# Fitting a minibinder to a SchA/CurD-like domain

A phenylalanine on one of the target's helices offers its ring to an approaching binder, amid a mix of oily side chains and charged arginines. The target is a SchA/CurD-like domain-containing protein from Actinomycetes, and the sequence here may be just one domain of it. The binder has 64 residues, folded into two helices joined by a loop.

Target sequence: MQRYAITFEIRQGTQAAVRELLSGYAPPEWETADGTRLLSTSIFMKDTTVIRVIEIDGSLPSVMRHLAAQPSIQKLERELDPYLATPRDMSTPEGARAFFVSALMEHVTTRVAEPVR

Starting binder: SLPALEKRLEEVYWALYLLYGAYVLAEKQGAGFTPQDIKELKAEIDGLFPEYYALKAAIARAKQ

Predicted complex (target, then binder):
Amino acid sequence: MQRYAITFEIRQGTQAAVRELLSGYAPPEWETADGTRLLSTSIFMKDTTVIRVIEIDGSLPSVMRHLAAQPSIQKLERELDPYLATPRDMSTPEGARAFFVSALMEHVTTRVAEPVR
Amino acid sequence: SLPALEKRLEEVYWALYLLYGAYVLAEKQGAGFTPQDIKELKAEIDGLFPEYYALKAAIARAKQ
Repeated sequence: MQRYAITFEIRQGTQAAVRELLSGYAPPEWETADGTRLLSTSIFMKDTTVIRVIEIDGSLPSVMRHLAAQPSIQKLERELDPYLATPRDMSTPEGARAFFVSALMEHVTTRVAEPVR
Repeated sequence: SLPALEKRLEEVYWALYLLYGAYVLAEKQGAGFTPQDIKELKAEIDGLFPEYYALKAAIARAKQ
């Protein structure tokens, strides 16, 4: 199991609209064609700071290709754009790279409790 | 038609955006990626860029 997280800022005053968008979007399909599983998506907000976390079982490239093909995810990302405090550069691949370089959170550690028998 | 071109451009752009995001995560995080996975992801991105720029040019011509 692997966990990945990004963080970004939204514009002041947009918290309620962003909360509604992030809580209401249609979920992706949870399994990719090659059998990789998206186990969970979690979103946290504190004021204007947003954190998005995924847990996967399998390949991250497979999950990201899968998400890129999902109309619900494409719609979510498009609708989120106007609320971002720093706009994503939609005009170049370099801008897309810069967004993810700035947003990607370092995975420090994961500790999982043993199941109770 | 112009609406169809703009729709396809949006689809290609978001695919590139998310696939490029996966590529950056692979480079930075490393976990769960084989060298073959990275090569395939890069090839997929590189295959979409000619279409992206061709669509931009076609849209610009259609707006003249």

Every structure and binding effect described here is a computational prediction, and none was measured in a laboratory. Each design mutates the template, meaning the best binder so far.

## The first helix and the surface around target Met64

Ala22→Val enlarges a small binder side chain that rests against target Met64. Is the binder predicted to be worse after this mutation than the starting template?

Result: No, it is predicted to bind about the same. Valine keeps Met64 and reaches target Pro61, but the extra contact seems to count for little. Alanine stays.

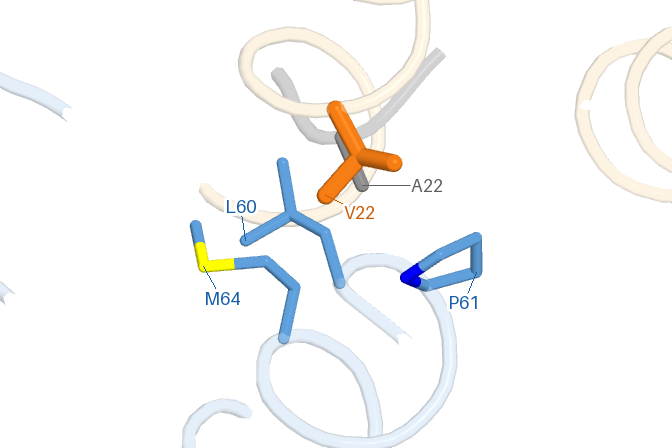
Ala22→Val beside target Leu60, Pro61 and Met64, with the old side chain in gray, the new one in orange and target residues in blue. Only one of the repeated predictions is pictured each time, with dashes for its possible hydrogen bonds; the text follows the consensus of the predictions, so the two can differ.

Leu18→Phe puts an aromatic ring where the binder's leucine meets target Leu67 and Ala68. Which word fits this variant's predicted binding, stronger or weaker?

Result: Stronger, by a wide margin. The ring keeps both neighbors and extends to target Met64, Ile73 and Glu77. It probably fills a largely hydrophobic hollow that leucine left partly empty, outweighing some packing lost at binder Glu10 and Leu19. This design becomes the template.

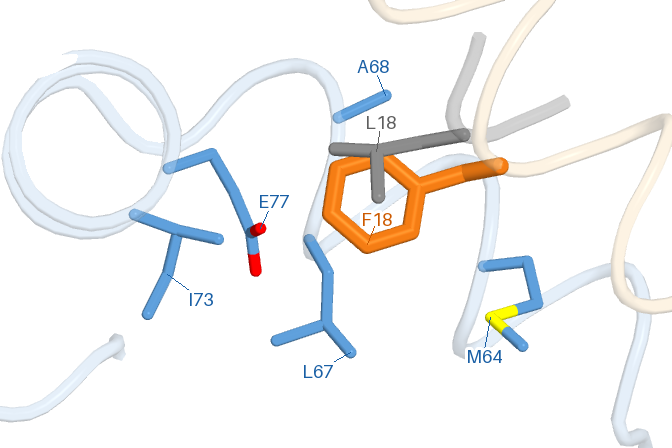
Leu18→Phe among target Met64, Leu67, Ala68, Ile73 and Glu77.

## The second helix and the loop at target Met90

Phe49→Tyr adds a hydroxyl to a ring on the binder's second helix that leans on target Pro93. What is the likely consequence for target engagement?

Result: Much stronger engagement is predicted. Tyrosine hydrogen-bonds to the backbone of target Met90 and Thr92 while lying against Ser91, Thr92 and Pro93. Loops often leave backbone groups free to bond, and the hydroxyl likely exploits that without giving up the ring's packing. Tyr49 joins the template.

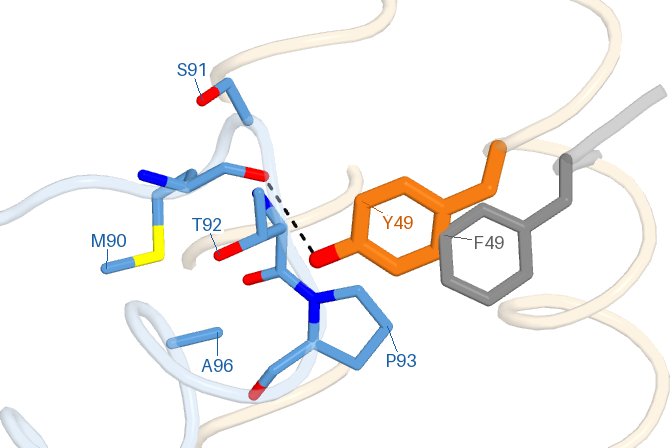
Phe49→Tyr with target Met90, Ser91, Thr92, Pro93 and Ala96.

## Along the face of the first helix

Leu25→Ile moves the branch point of a side chain that touches Tyr4, on a target strand. Does the modelled binder bind better with it?

Result: No, about the same. Isoleucine adds target Leu60 and Leu104, while binder Val24 lets go of Leu104, so packing may be mostly redistributed. The template keeps leucine.

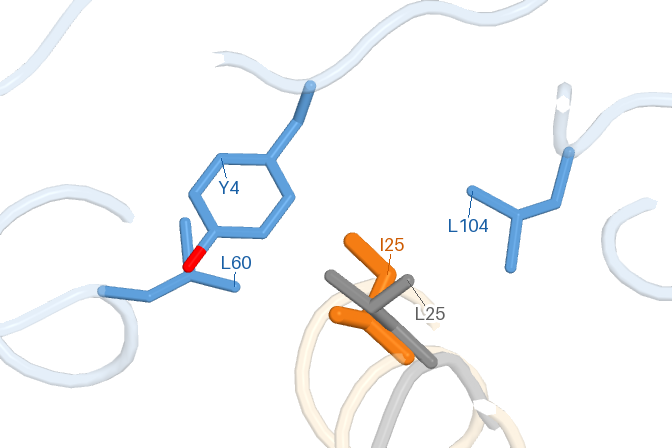
Leu25→Ile near target Tyr4, Leu60 and Leu104.

Gly21→Ile places a branched side chain in the middle of the helix, where glycine only grazes target Phe100 and Leu104. Could it give the binder a tighter hold?

Result: No, the predicted hold is looser. Isoleucine reaches target Met64 and Phe100, but binder Tyr20 loses its contact with target Pro93 and Arg97. The added bulk may nudge the helix out of its seat. Glycine stays.

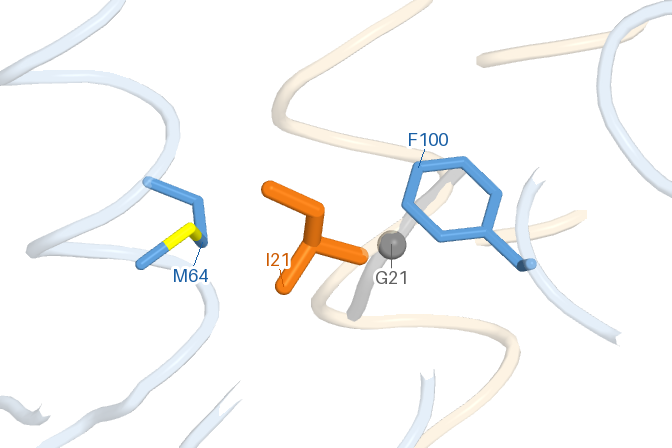
Gly21→Ile with target Met64 and Phe100.

Ala15→Leu lengthens a side chain that just brushes target Ala68. Does this make a worse binder than the template?

Result: No, computed binding is about the same. Leucine settles against target Arg65 and Ala68, so there seems to be room for it but little reward. It is not adopted.

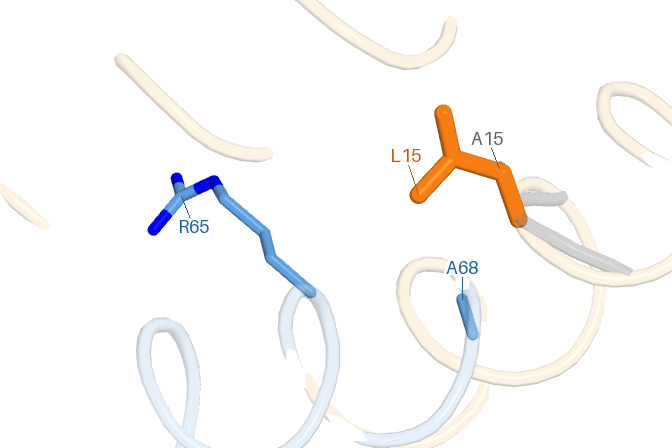
Ala15→Leu next to target Arg65 and Ala68.

Glu11→Asp shortens an acidic residue at the edge of contact with target Gln74. Is binding expected to be stronger or weaker?

Result: Neither; the predictions are about equal. Aspartate hydrogen-bonds to Gln74, but such a bond may merely replace one to water. The template is unchanged.

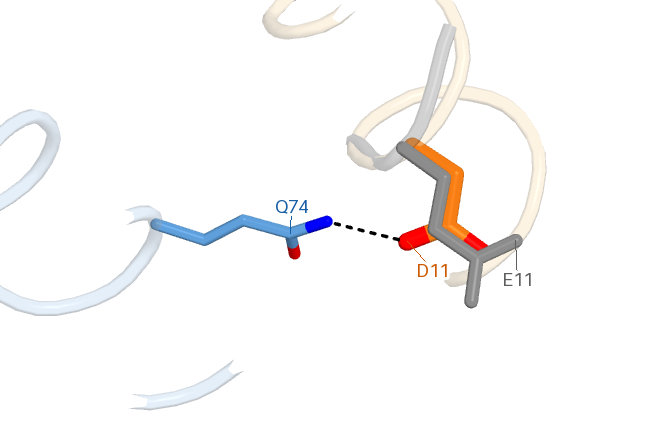
Glu11→Asp beside target Gln74.

Phe18→Trp enlarges the ring nestled among target Met64, Leu67, Ala68, Ile73 and Glu77. What should that do to engagement?

Result: Weaker engagement is predicted. Tryptophan meets the same residues, so the contacts alone do not explain the drop. Perhaps its double ring fits the hollow less comfortably. Phe18 stays.

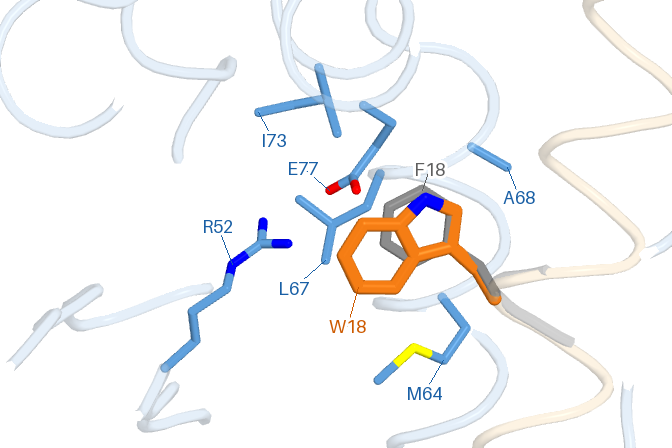
Phe18→Trp with target Arg52, Met64, Leu67, Ala68, Ile73 and Glu77.

## Around the target's Tyr4 and Leu104

Lys28→Met removes a charge late in the first helix, where lysine skims target Val101. Does the binder bind better with methionine?

Result: No, about the same in the prediction. Methionine lies against target Leu104, a reasonable hydrophobic pairing that may be too peripheral to matter. Lysine remains.

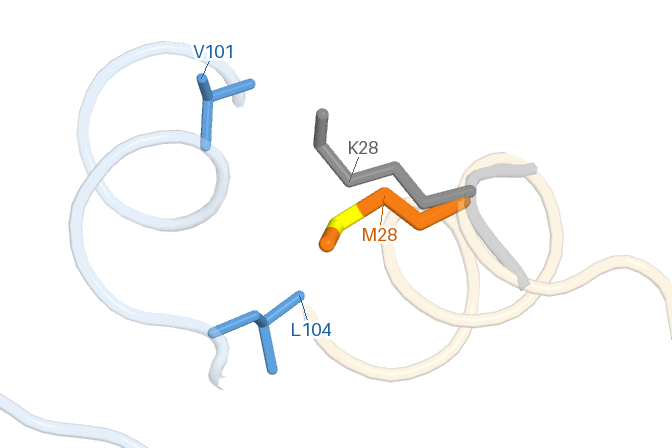
Lys28→Met near target Val101 and Leu104.

One design combines Glu10→Ile, Tyr23→Asp, Leu25→Phe and Leu41→Phe. In the template, Glu10 forms a salt bridge with target Arg78, Tyr23 grazes target Arg97, Leu25 meets target Tyr4, and Leu41 rests on target Pro61. Could the set tighten the binder's hold?

Result: No, the modelled hold is looser. Asp23 pairs with target Arg97, Phe25 spreads across target Tyr4, Ile6, Leu60, Phe100 and Leu104, and Phe41 keeps Pro61. However, the Arg78 salt bridge is gone, binder Trp14 and Tyr17 no longer pack against target Arg88, and Tyr17 also leaves target Phe99. These losses may outweigh the gains, though no single mutation can be blamed. None is kept.

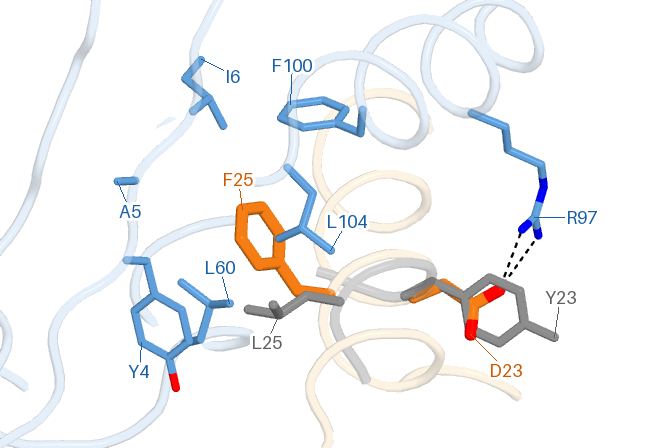
Leu25→Phe and Tyr23→Asp with target Tyr4, Ile6, Leu60, Arg97, Phe100 and Leu104.

Another design combines Ala15→Leu, Leu16→Ile, Leu25→Ile and Phe33→Met. Beforehand, Ala15 and Leu16 lightly touch target Ala68 and Met90 respectively, Leu25 meets target Tyr4, and Phe33, in the binder's loop, covers target Leu60 and Pro61. Is this binder worse than the template?

Result: No, it is predicted to bind better. Leu15 contacts target Arg65 and Ala68, and Ile25 contacts target Tyr4, Leu60 and Leu104. Ile16 still only brushes Met90, while Met33 keeps Pro61 alone. Binder Lys28 and Ala31 also settle onto target Leu104 and Tyr4 respectively, as binder Val24 leaves Leu104.

The mutations at 15 and 25 each made little difference alone, and the others were not tried separately, so the gain belongs to the set, perhaps through a closer overall fit. All four enter the template.

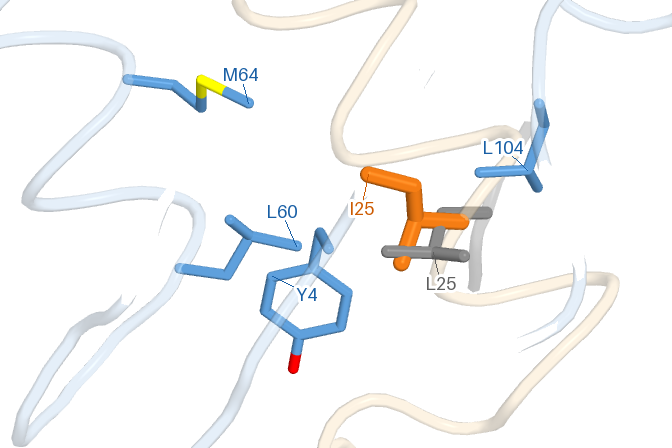
Leu25→Ile among target Tyr4, Leu60, Met64 and Leu104.

## The aromatic rings of the first helix

Tyr13→Lys replaces a ring that lies on target Met90 and hydrogen-bonds to its backbone. Is stronger or weaker the word for the predicted binding?

Result: Neither; it is about equal. Lysine loses the hydrogen bond but still contacts Met90, possibly through its long carbon stem, which suggests the bond is dispensable. Tyrosine stays.

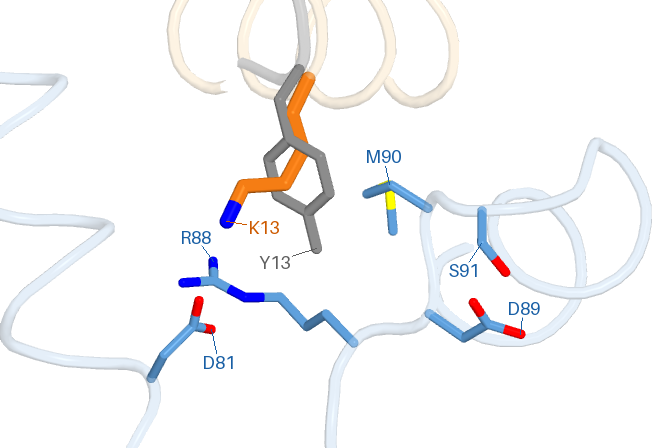
Tyr13→Lys with target Asp81, Arg88, Asp89, Met90 and Ser91.

Trp14→Asn, Tyr17→Trp, Phe18→Tyr and Ala22→Phe arrive together. Trp14 lies against target Gln74, Glu77, Arg78 and Arg88. Tyr17 hydrogen-bonds to that same Arg88 and contacts target Met90, Phe99 and Phe100. Phe18 occupies its hollow, and Ala22 touches target Leu60. How is engagement likely to respond?

Result: Far weaker engagement is predicted. Asn14 reaches only target Ala68 and Gln74, and Trp17 keeps its packing but loses the hydrogen bond. Tyr18 adds a hydrogen bond to target Glu77, and Phe22 extends to target Pro61 and Met64. Elsewhere, binder Tyr13 and Gln29 lose their bonds to the target backbone. Removing a broad ring while adding bulk nearby plausibly unsettles the helix, but the mutations cannot be judged separately. The template stands.

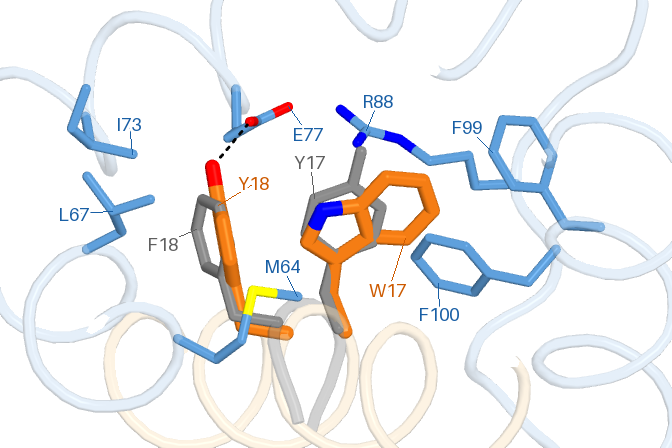
Tyr17→Trp and Phe18→Tyr with target Met64, Leu67, Ile73, Glu77, Arg88, Phe99 and Phe100.

## The polar rim

Glu44→Asp shortens the second-helix residue that forms a salt bridge with target Arg65. Does the binder bind better with it?

Result: No, computed binding is about the same. Aspartate keeps the bridge, probably because the flexible arginine can meet either acid. Glutamate is retained.

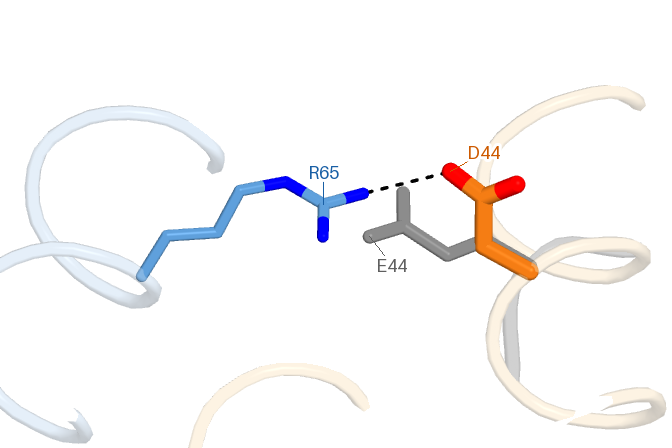
Glu44→Asp beside target Arg65.

Ser1→Asn, Glu11→Asp, Gln29→Glu and Asp37→Glu exchange polar residues across the binder. Ser1 and Asp37 have no lasting contact with the target, Glu11 skims target Gln74, and Gln29 hydrogen-bonds to the backbone of target Met105. Could these changes give a tighter hold?

Result: No, the predicted hold stays similar. Asp11 bonds to Gln74, Glu29 switches to the backbone of target His107, and Asn1 and Glu37 stay out of the interface. This looks like a roughly even trade, and the template does not change.

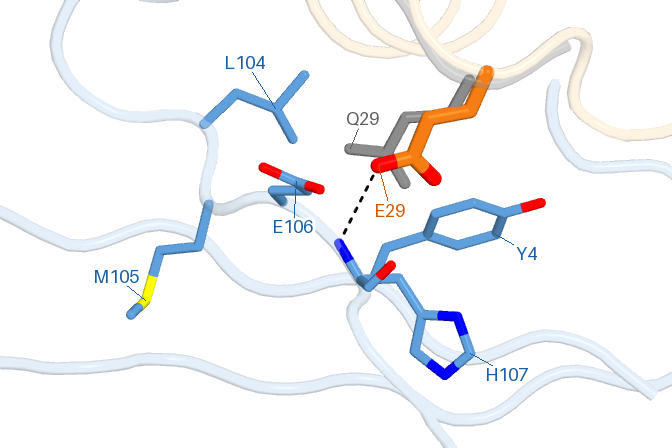
Gln29→Glu with target Tyr4, Leu104, Met105, Glu106 and His107.

Tyr23→Phe takes the hydroxyl off a ring that hardly reaches target Arg97. Is the binder worse for it?

Result: No, it is expected to bind about the same. Phenylalanine touches Arg97 just as faintly, so the hydroxyl was probably contributing little. Tyr23 remains.

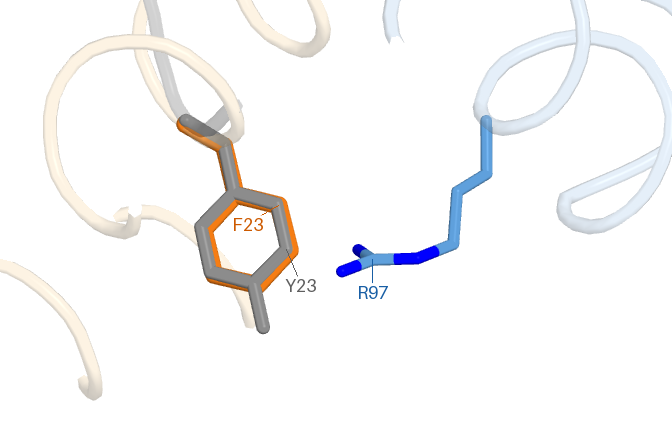
Tyr23→Phe near target Arg97.

Glu11→Asn comes with Tyr53→Lys, Ala57→Glu and Ala62→Leu on the second helix. Glu11 brushes target Gln74, Tyr53 hydrogen-bonds to the backbone of target Ser91, and neither alanine makes regular contact. What would you predict for engagement?

Result: Probably no change in engagement. Asn11 gains a hydrogen bond to Gln74, while Lys53, Glu57 and Leu62 find no consistent target partner. The lost Ser91 bond is either minor or offset by the other changes. The set is not carried forward.

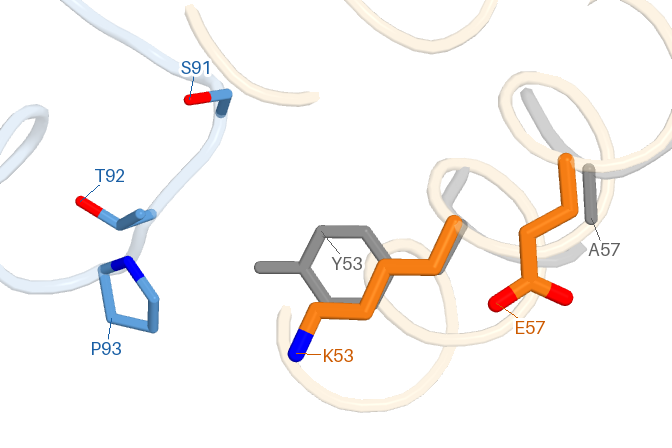
Tyr53→Lys and Ala57→Glu with target Ser91, Thr92 and Pro93.

## The whole interface

The best design overall carries Leu18→Phe and Phe49→Tyr, along with the set Ala15→Leu, Leu16→Ile, Leu25→Ile and Phe33→Met. It is predicted to bind far better than the start, and its interface is modelled with confidence.

Final binder: SLPALEKRLEEVYWLIYFLYGAYVIAEKQGAGMTPQDIKELKAEIDGLYPEYYALKAAIARAKQ

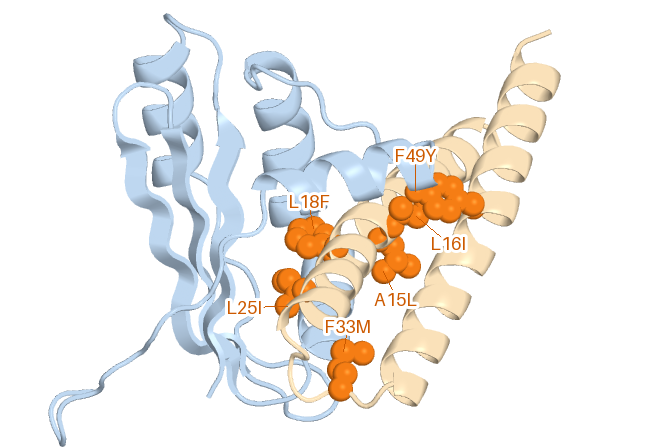
The final complex, with the target in pale blue, the binder in pale orange and side chains that differ from the start as orange spheres.

The predictions favor two aromatic choices most clearly. At binder position 18, phenylalanine suits the hollow around target Met64, Leu67 and Ile73 better than either leucine or tryptophan. At position 49, they favor tyrosine, whose hydroxyl reaches the backbone of the target's Met90 loop.

Binder Trp14, Tyr17 and Tyr20 form a broad aromatic face running from target Gln74 past Arg88 to Phe100. None was changed alone, but their modelled contacts argue for keeping them. Medium-sized hydrophobic side chains at binder positions 15, 16, 25 and 33 are favored as a group. Acids at 10, 27 and 44 pair with target Arg78, Arg97 and Arg65 respectively, and either acid serves at 44.

The predictions discourage replacing binder Gly21 with something as bulky as isoleucine, and they disfavor both combinations that added large rings while giving up established contacts. Extra hydrogen bonds and small hydrophobic contacts at the rim earn little. What they favor is a closely seated first helix with rings sized to their spaces, supported by a second helix that bonds to the target's loop.